# Reading a nanobody's interface with BioV, substitution by substitution

The surface this nanobody covers on BioV, a pimelyl-ACP methyl ester esterase from Helicobacter, is built largely from helices, with neighbouring loops and strands. It mixes charged side chains with aliphatic and aromatic ones.

Target sequence: MRFFSGFGFVNESVLFEEWLLKGAYDVSGFSMGAIKAIEYAYNEILQQRRINSLLLFSPCMLAHKSLAFKRLQLSSFQKDPQSYMDNFYQEVGLSAQLERFKKEGSLEELEFLLNYKYSDSIIRLLLEKGVKIEVFIGLKDKITDIQALLEFFMPLVQVWQFKDCNHLLQKS

Starting nanobody sequence: QVQLVESGGGLVRTGGSLRLSCAASGSSSRDLPMKWYRQAPGLQREWIATIYSSGLILYASSVEGRFTGSRENEETVYLYLNNLEPEDTAVYYCEVRIRGERQSYWGQGTQVTVSS

Modelled complex:
């Protein structure tokens, strides 16, 4: 099993234990890590290697945001990374019991997630090659654009929607 | 294929303590989080704690500091209820969701009654 962590997080895979698969060809990712999981699975399939499943927890979709929004995010991080991360964790809904999973994010990571454009052709290729894809979305998530996620993924794959869950798929 | 059985409830005075247990049958519950809930008369079911297979335990704010979860093994979890108050009176349930299923499995519940 391969798990890709989210922006600002480390070792948080346990929080998704209820859904995670344990096989050698099972891939998953949270937030920014969902993007990395897609890219990893795509690269493996292009190299004719096997992927069984791809589980995407709270994928981050922000590329459609205005240039001004993105520049503000990057400049705010550069000016005071710790203050930016504190605000980010508050928007995530991170409880005190989950602070053990914090990891300082990087500017490179932030720029990556703000500008990543999801490709339906990549998803369709993975499905065509037999990869089982499921997406998990908390409807109280304040980090990503929930409507954009639903519009992109619902026509393509199984999407699980959790009415009362935040970005970590936790009730807050 | 999964059956959950709660036990350890009873009548206790304010300030007292109880140990609840939840035993799972059916090996498909291994490597899954087990959750504790409670339901007082006339109220909605309230999440109390999640006990992950790793030993990580998350608590609702209403019980944090008074209740302690633990996992004895892959099949059995405990909930230690300390400093009980009358508002803790409820039926206590454990719950597990099997991978790939939309529905959860629930035990029958065990009654906890706290007298003043």

All structures and outcomes described here are a model's predictions, and none comes from an experiment. Residues are numbered sequentially along each chain, not by an antibody scheme.

At the start, the binder's first variable loop, CDR1, lies against target Glu17 and Glu18. CDR2 spans target Val14, Leu15, Glu17 and the helix around Leu98, while CDR3 meets target Glu17, Glu18, Leu20 and Trp160. Each mutant is made from, and compared with, the best design so far, called the reference.

## S54D and L58Q

What happens when CDR2 becomes more polar through S54D and L58Q? The modelled interaction is about unchanged, and the reference stays. Binder Asp54 rests against target Val14, which serine only grazed. Binder Gln58 gives up leucine's packing against target Gln97, keeps Leu98 and hydrogen-bonds to Gln170, so gains and losses may cancel.

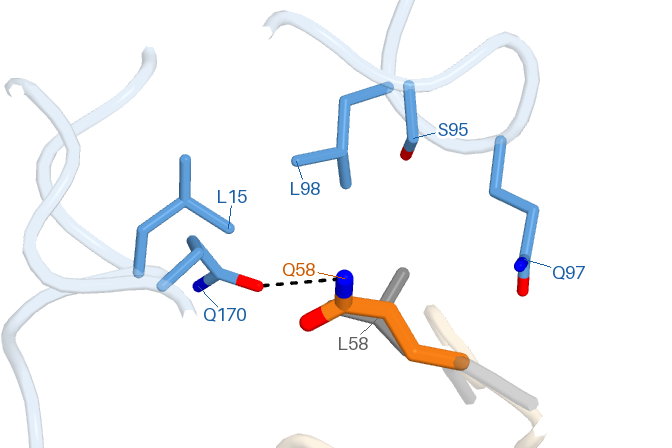
L58Q is shown near target Gln97, Leu98 and Gln170, with the old side chain gray, the new one orange and target residues blue. In every panel, a dashed line is a polar contact in that particular model; the text follows the consensus of the predictions, so the two can differ.

## K35M, L58I, R97M and R99M

How does the binder fare with L58I and the methionines of K35M, R97M and R99M? It underperforms badly in silico, with no reliable bound arrangement. In the reference, binder Lys35 and Arg97 form salt bridges with target Glu18, and binder Arg99 hydrogen-bonds to the target backbone. Methionine can replace neither role, a plausible cause, although no single substitution is isolated.

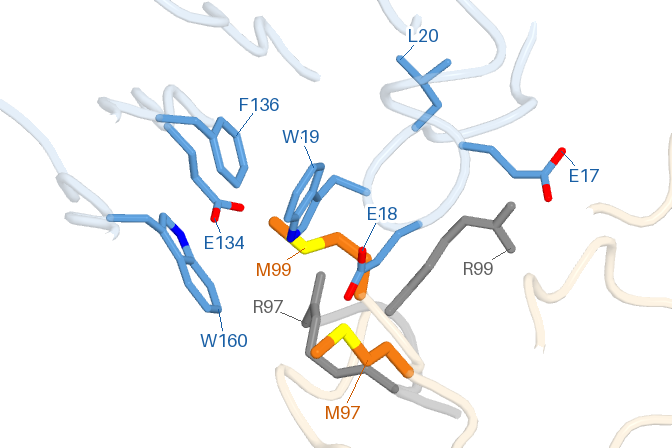
R99M and R97M are laid onto the reference pose near target Glu17, Glu18 and Leu20.

## Y52R, S53G, Y59F and R102H

What follows from Y52R, S53G and Y59F in CDR2, with R102H in CDR3? The modelled interaction gets much weaker, and the mutant cannot be placed with confidence. Binder Tyr52 had covered target Val14, Leu15 and Glu17, and binder Ser53 had hydrogen-bonded to Glu17. Putting charge on a partly hydrophobic patch and deleting the serine hydroxyl could both hurt, as could shortening the side chain that met target Trp160.

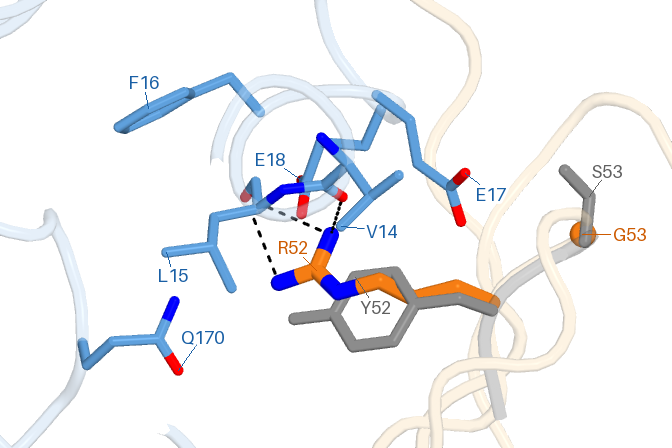
Y52R and S53G appear beside target Val14, Leu15 and Glu17.

## S28G and D31V

Do S28G and D31V in CDR1 make a difference? Yes, the mutant outperforms in silico and becomes the reference. Neither new residue holds a steady target contact. Elsewhere, binder Leu32, Trp47 and Arg99 gain packing against target Glu17, Lys171 and Lys22 respectively, though Arg99 loses its hydrogen bonds to the target backbone. Removing an aspartate near target Glu17 may ease repulsion, but the contacts give no clear explanation.

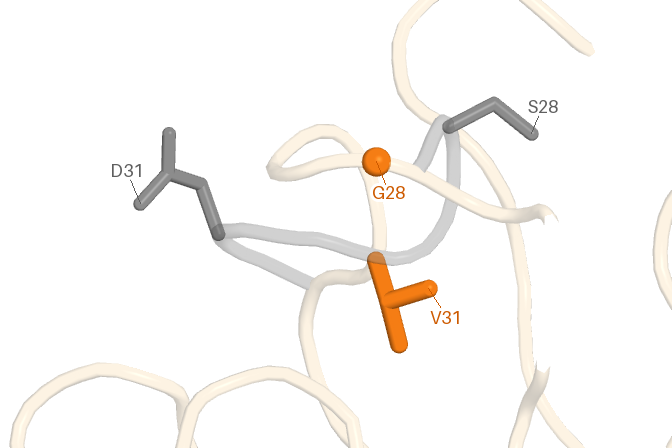
D31V and S28G are shown with the old binder laid onto the new pose and no target residue close enough to draw.

## L32I and R102N

Where does L32I in CDR1, paired with R102N in CDR3, lead? The modelled interaction gets weaker, and both are dropped. Binder Arg102 forms a salt bridge with target Glu134 in the reference, whereas the short, neutral asparagine keeps only the packing against target Trp160. Binder Ile32 also draws back from target Glu17. Either loss could contribute.

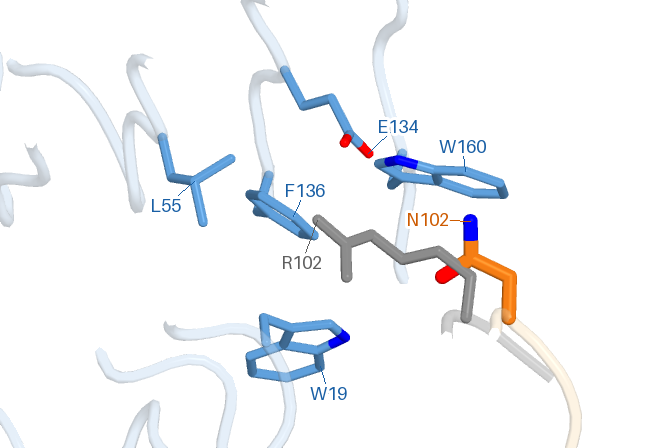
R102N is shown with target Trp19, Glu134 and Trp160.

## S29I, P33V, M34F and I57V

What comes of S29I, P33V and M34F in CDR1, plus I57V in CDR2? This mutant outperforms the reference in silico and replaces it. Binder Val33 sits against target Glu17 and Glu18 as proline did, residues 29 and 34 have no lasting target contact, and residue 57 still only brushes target Gln97. These contacts do not explain the gain, which might come from how the loops are supported.

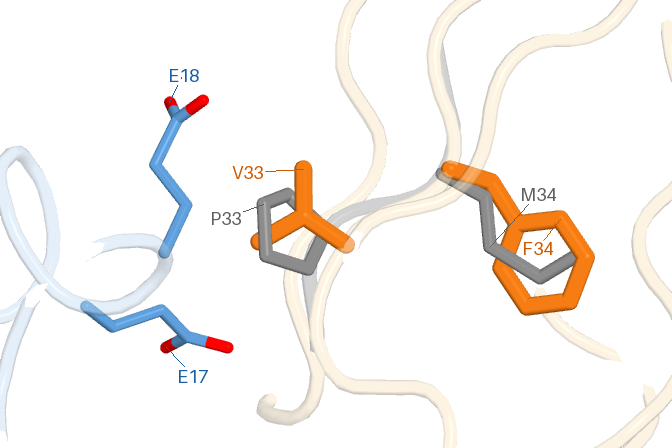
P33V and M34F are drawn with target Glu17 and Glu18.

## L32A, Y52L, S53D and Y59F

How do L32A in CDR1 and Y52L, S53D and Y59F in CDR2 play out? The mutant underperforms by a wide margin in silico. Binder Leu52 keeps target Val14 but loses tyrosine's packing with Leu15 and Glu17 and its hydrogen bond to Gln170. Binder Asp53 retains a backbone hydrogen bond to target Glu17, but sets a negative charge where serine offered a hydroxyl. Lost coverage and repulsion are both likely costs.

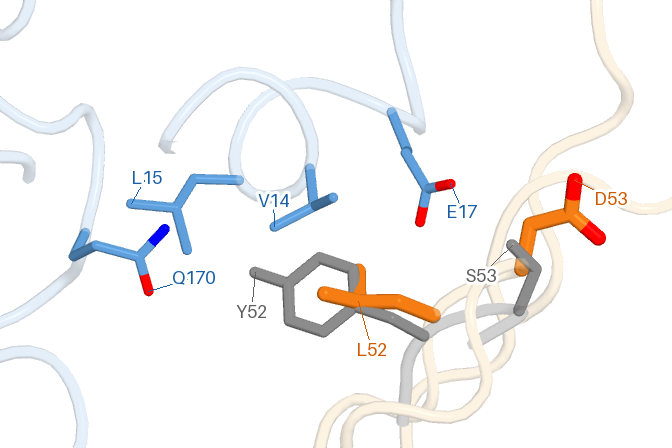
Y52L and S53D are shown among target Val14, Leu15, Glu17 and Gln170.

## Y52R and L58V

What is the effect of Y52R with L58V, both in CDR2? The modelled interaction becomes far weaker, and no dependable pose emerges. Arginine replaces the binder ring that lay over target Val14 and Leu15, while valine has less reach than leucine toward target Gln97 and Leu98. The mutants so far suggest that Tyr52 matters, though it has always changed alongside other residues.

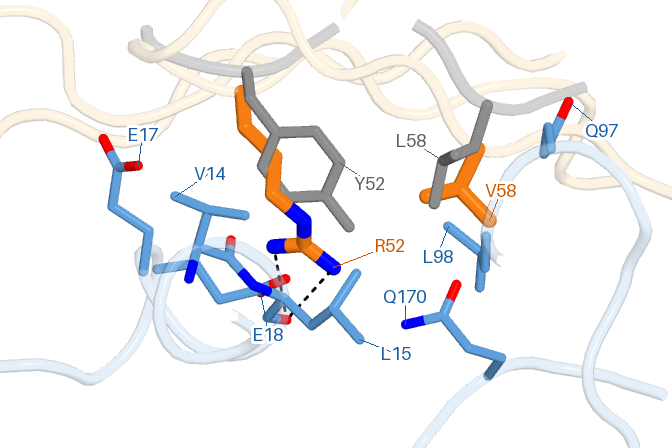
Y52R and L58V appear with target Val14, Leu15, Gln97 and Leu98.

## K35P and L58A

How does the design respond to K35P in CDR1 and L58A in CDR2? In silico, it underperforms heavily. Binder Pro35 loses the salt bridge to target Glu18, and proline may also distort the local backbone. Binder Ala58 no longer reaches target Gln97 or Leu98 and merely skims Gln170. A charge pair and a packing contact vanish together, so their shares are unknown.

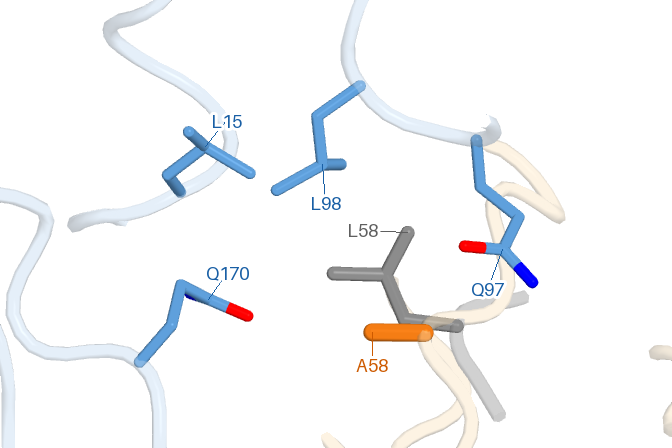
L58A is drawn near target Gln97, Leu98 and Gln170.

## I29F and L58I

What do I29F in CDR1 and L58I in CDR2 bring? The modelled interaction gets stronger, making this mutant the reference. Binder Phe29 has no steady target contact, and Ile58 meets target Gln97 and Leu98 just as leucine did. The visible change is in CDR3, where binder Gly100 now pairs its backbone with those of target Glu18 and Leu20, and binder Arg99 no longer sits close to the like charge of target Lys22. That shift may underlie the gain, but it cannot be assigned to either substitution.

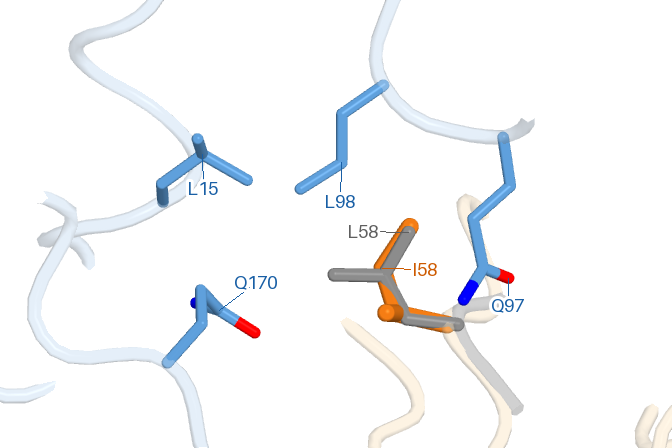
L58I is shown beside target Leu15, Gln97 and Leu98.

## I58F and R97H

What if rings enter CDR2 and CDR3 through I58F and R97H? The mutant underperforms in silico and is set aside. Binder Phe58 touches more of the target, adding Leu15 and Phe101, but binder Leu56 loses its own contact with Phe101. Binder His97 offers target Glu18 a hydrogen bond in place of arginine's salt bridge. The lost charge may outweigh the extra packing, or the phenyl ring may crowd its neighbours.

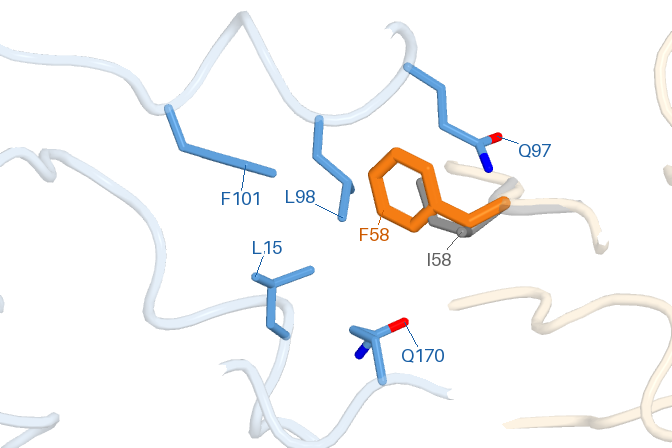
I58F appears among target Leu15, Gln97, Leu98 and Phe101.

## K35G, Y59H, R99W and G100N

What results when K35G, Y59H, R99W and G100N alter all three CDRs? The modelled interaction gets much weaker. Binder Gly35 has no side chain to pair with target Glu18. Binder Trp99 loses arginine's hydrogen bond to the backbone of target Leu21, and binder Asn100 loses glycine's to target Leu20. An added hydrogen bond from binder His59 to target Gln97 apparently cannot compensate.

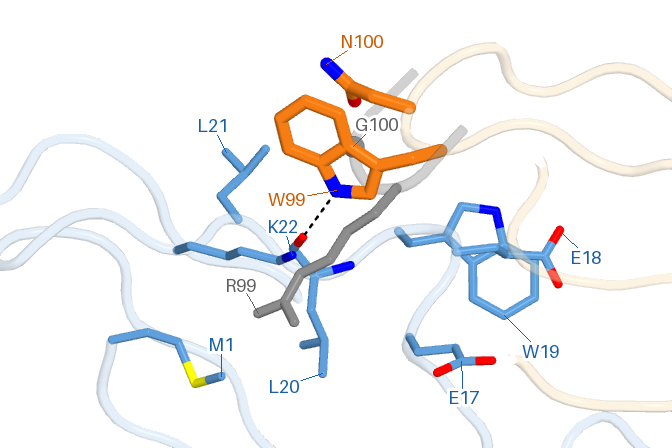
R99W and G100N are shown along target Glu18, Leu20 and Leu21.

## L56R and R99Y

How does the binder do with L56R in CDR2 and R99Y in CDR3? It underperforms severely in silico, and its position on the target is uncertain. Binder Leu56 had rested on target Val14 and Phe101, hydrophobic partners that probably suit arginine poorly. A rigid tyrosine may also fail to reproduce binder Arg99's hydrogen bonds to the backbone of target Leu20 and Leu21.

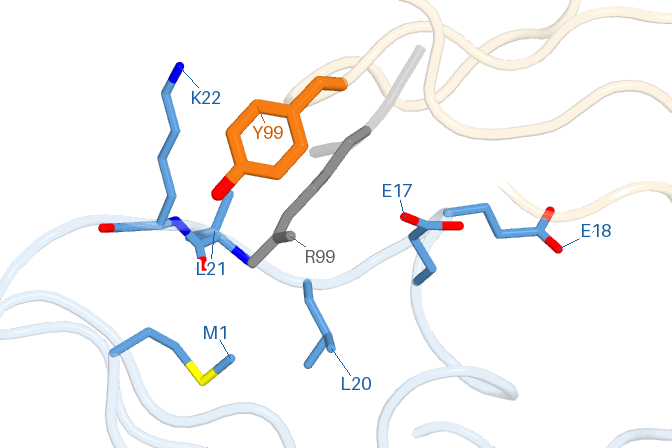
R99Y is laid onto the reference pose near target Glu17, Leu20 and Leu21.

## L56M and Y59F

What changes with L56M and Y59F in CDR2? The mutant performs about level with the reference in silico and is not carried forward. Binder Met56, hydrophobic like leucine, still lies against target Val14 and Phe101. Binder residue 59 hydrogen-bonds to target Gln97 through its backbone, which probably explains why the tyrosine hydroxyl can go.

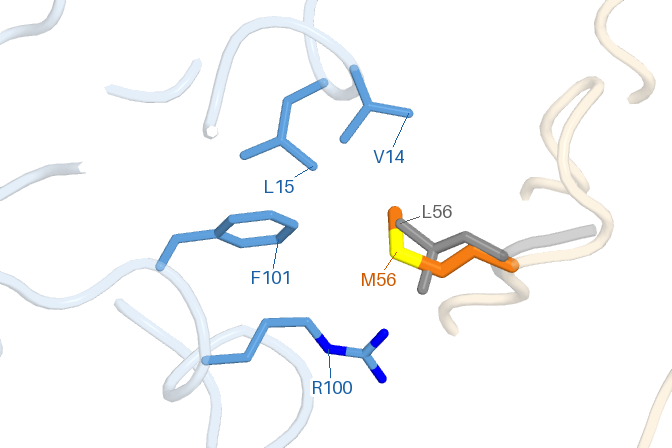
L56M is drawn beside target Val14 and Phe101.

## I58L and R102H

And how does I58L in CDR2 combine with R102H in CDR3? The modelled interaction gets far weaker, so the reference stands. Binder Leu58 keeps the same partners, target Gln97 and Leu98. Binder His102 stays against target Trp160, but loses Trp19 and trades the salt bridge with Glu134 for a hydrogen bond. This points toward the loss of arginine, although I58L also reverses part of an earlier gain.

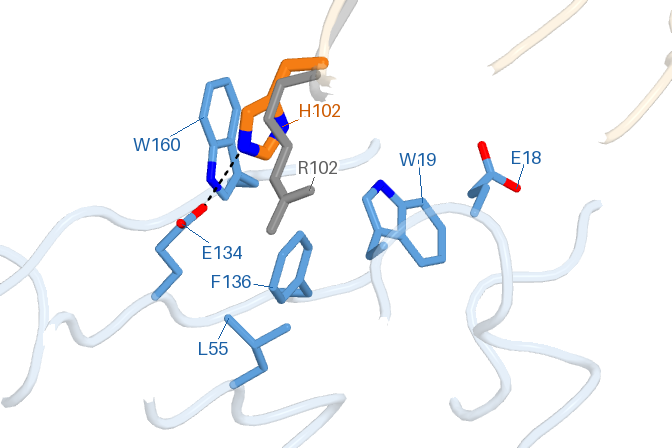
R102H is shown with target Trp19, Glu134 and Trp160.

## The resulting design

The best design is the mutant that introduced I29F and L58I. Relative to the start it carries S28G, S29F, D31V, P33V, M34F, I57V and L58I. It far outperforms the starting nanobody in silico, and its interface is predicted with confidence.

Final sequence: QVQLVESGGGLVRTGGSLRLSCAASGSGFRVLVFKWYRQAPGLQREWIATIYSSGLVIYASSVEGRFTGSRENEETVYLYLNNLEPEDTAVYYCEVRIRGERQSYWGQGTQVTVSS

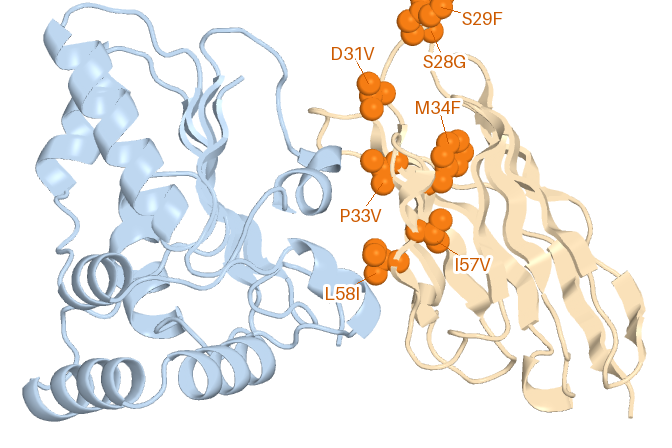
The whole final complex shows the target in pale blue and the binder in pale orange, with side chains that differ from the start as orange spheres.

## What BioV wants from a binder

The predictions favor long, positively charged side chains facing the target's acids: binder Lys35 and Arg97 at target Glu18, and binder Arg102 at target Glu134, beside Trp19 and Trp160. They also favor binder Arg99 and Gly100 bonding to the target backbone around Leu20, and a small hydroxyl at binder position 53 for target Glu17.

For packing, they favor binder Tyr52 over target Val14 and Leu15, leucine or methionine at position 56 against target Val14 and Phe101, and isoleucine at 58 against target Gln97 and Leu98. Binder position 59 works through its backbone and appears to accept phenylalanine. Every improved mutant includes CDR1 substitutions away from steady contact, making that loop worth varying.

Because substitutions come in groups, these preferences are inferences. The predictions argue against removing the binder's positive charges at the interface, placing an acid at position 53, putting arginine at 52 or 56, and shrinking the side chains at 52 and 58.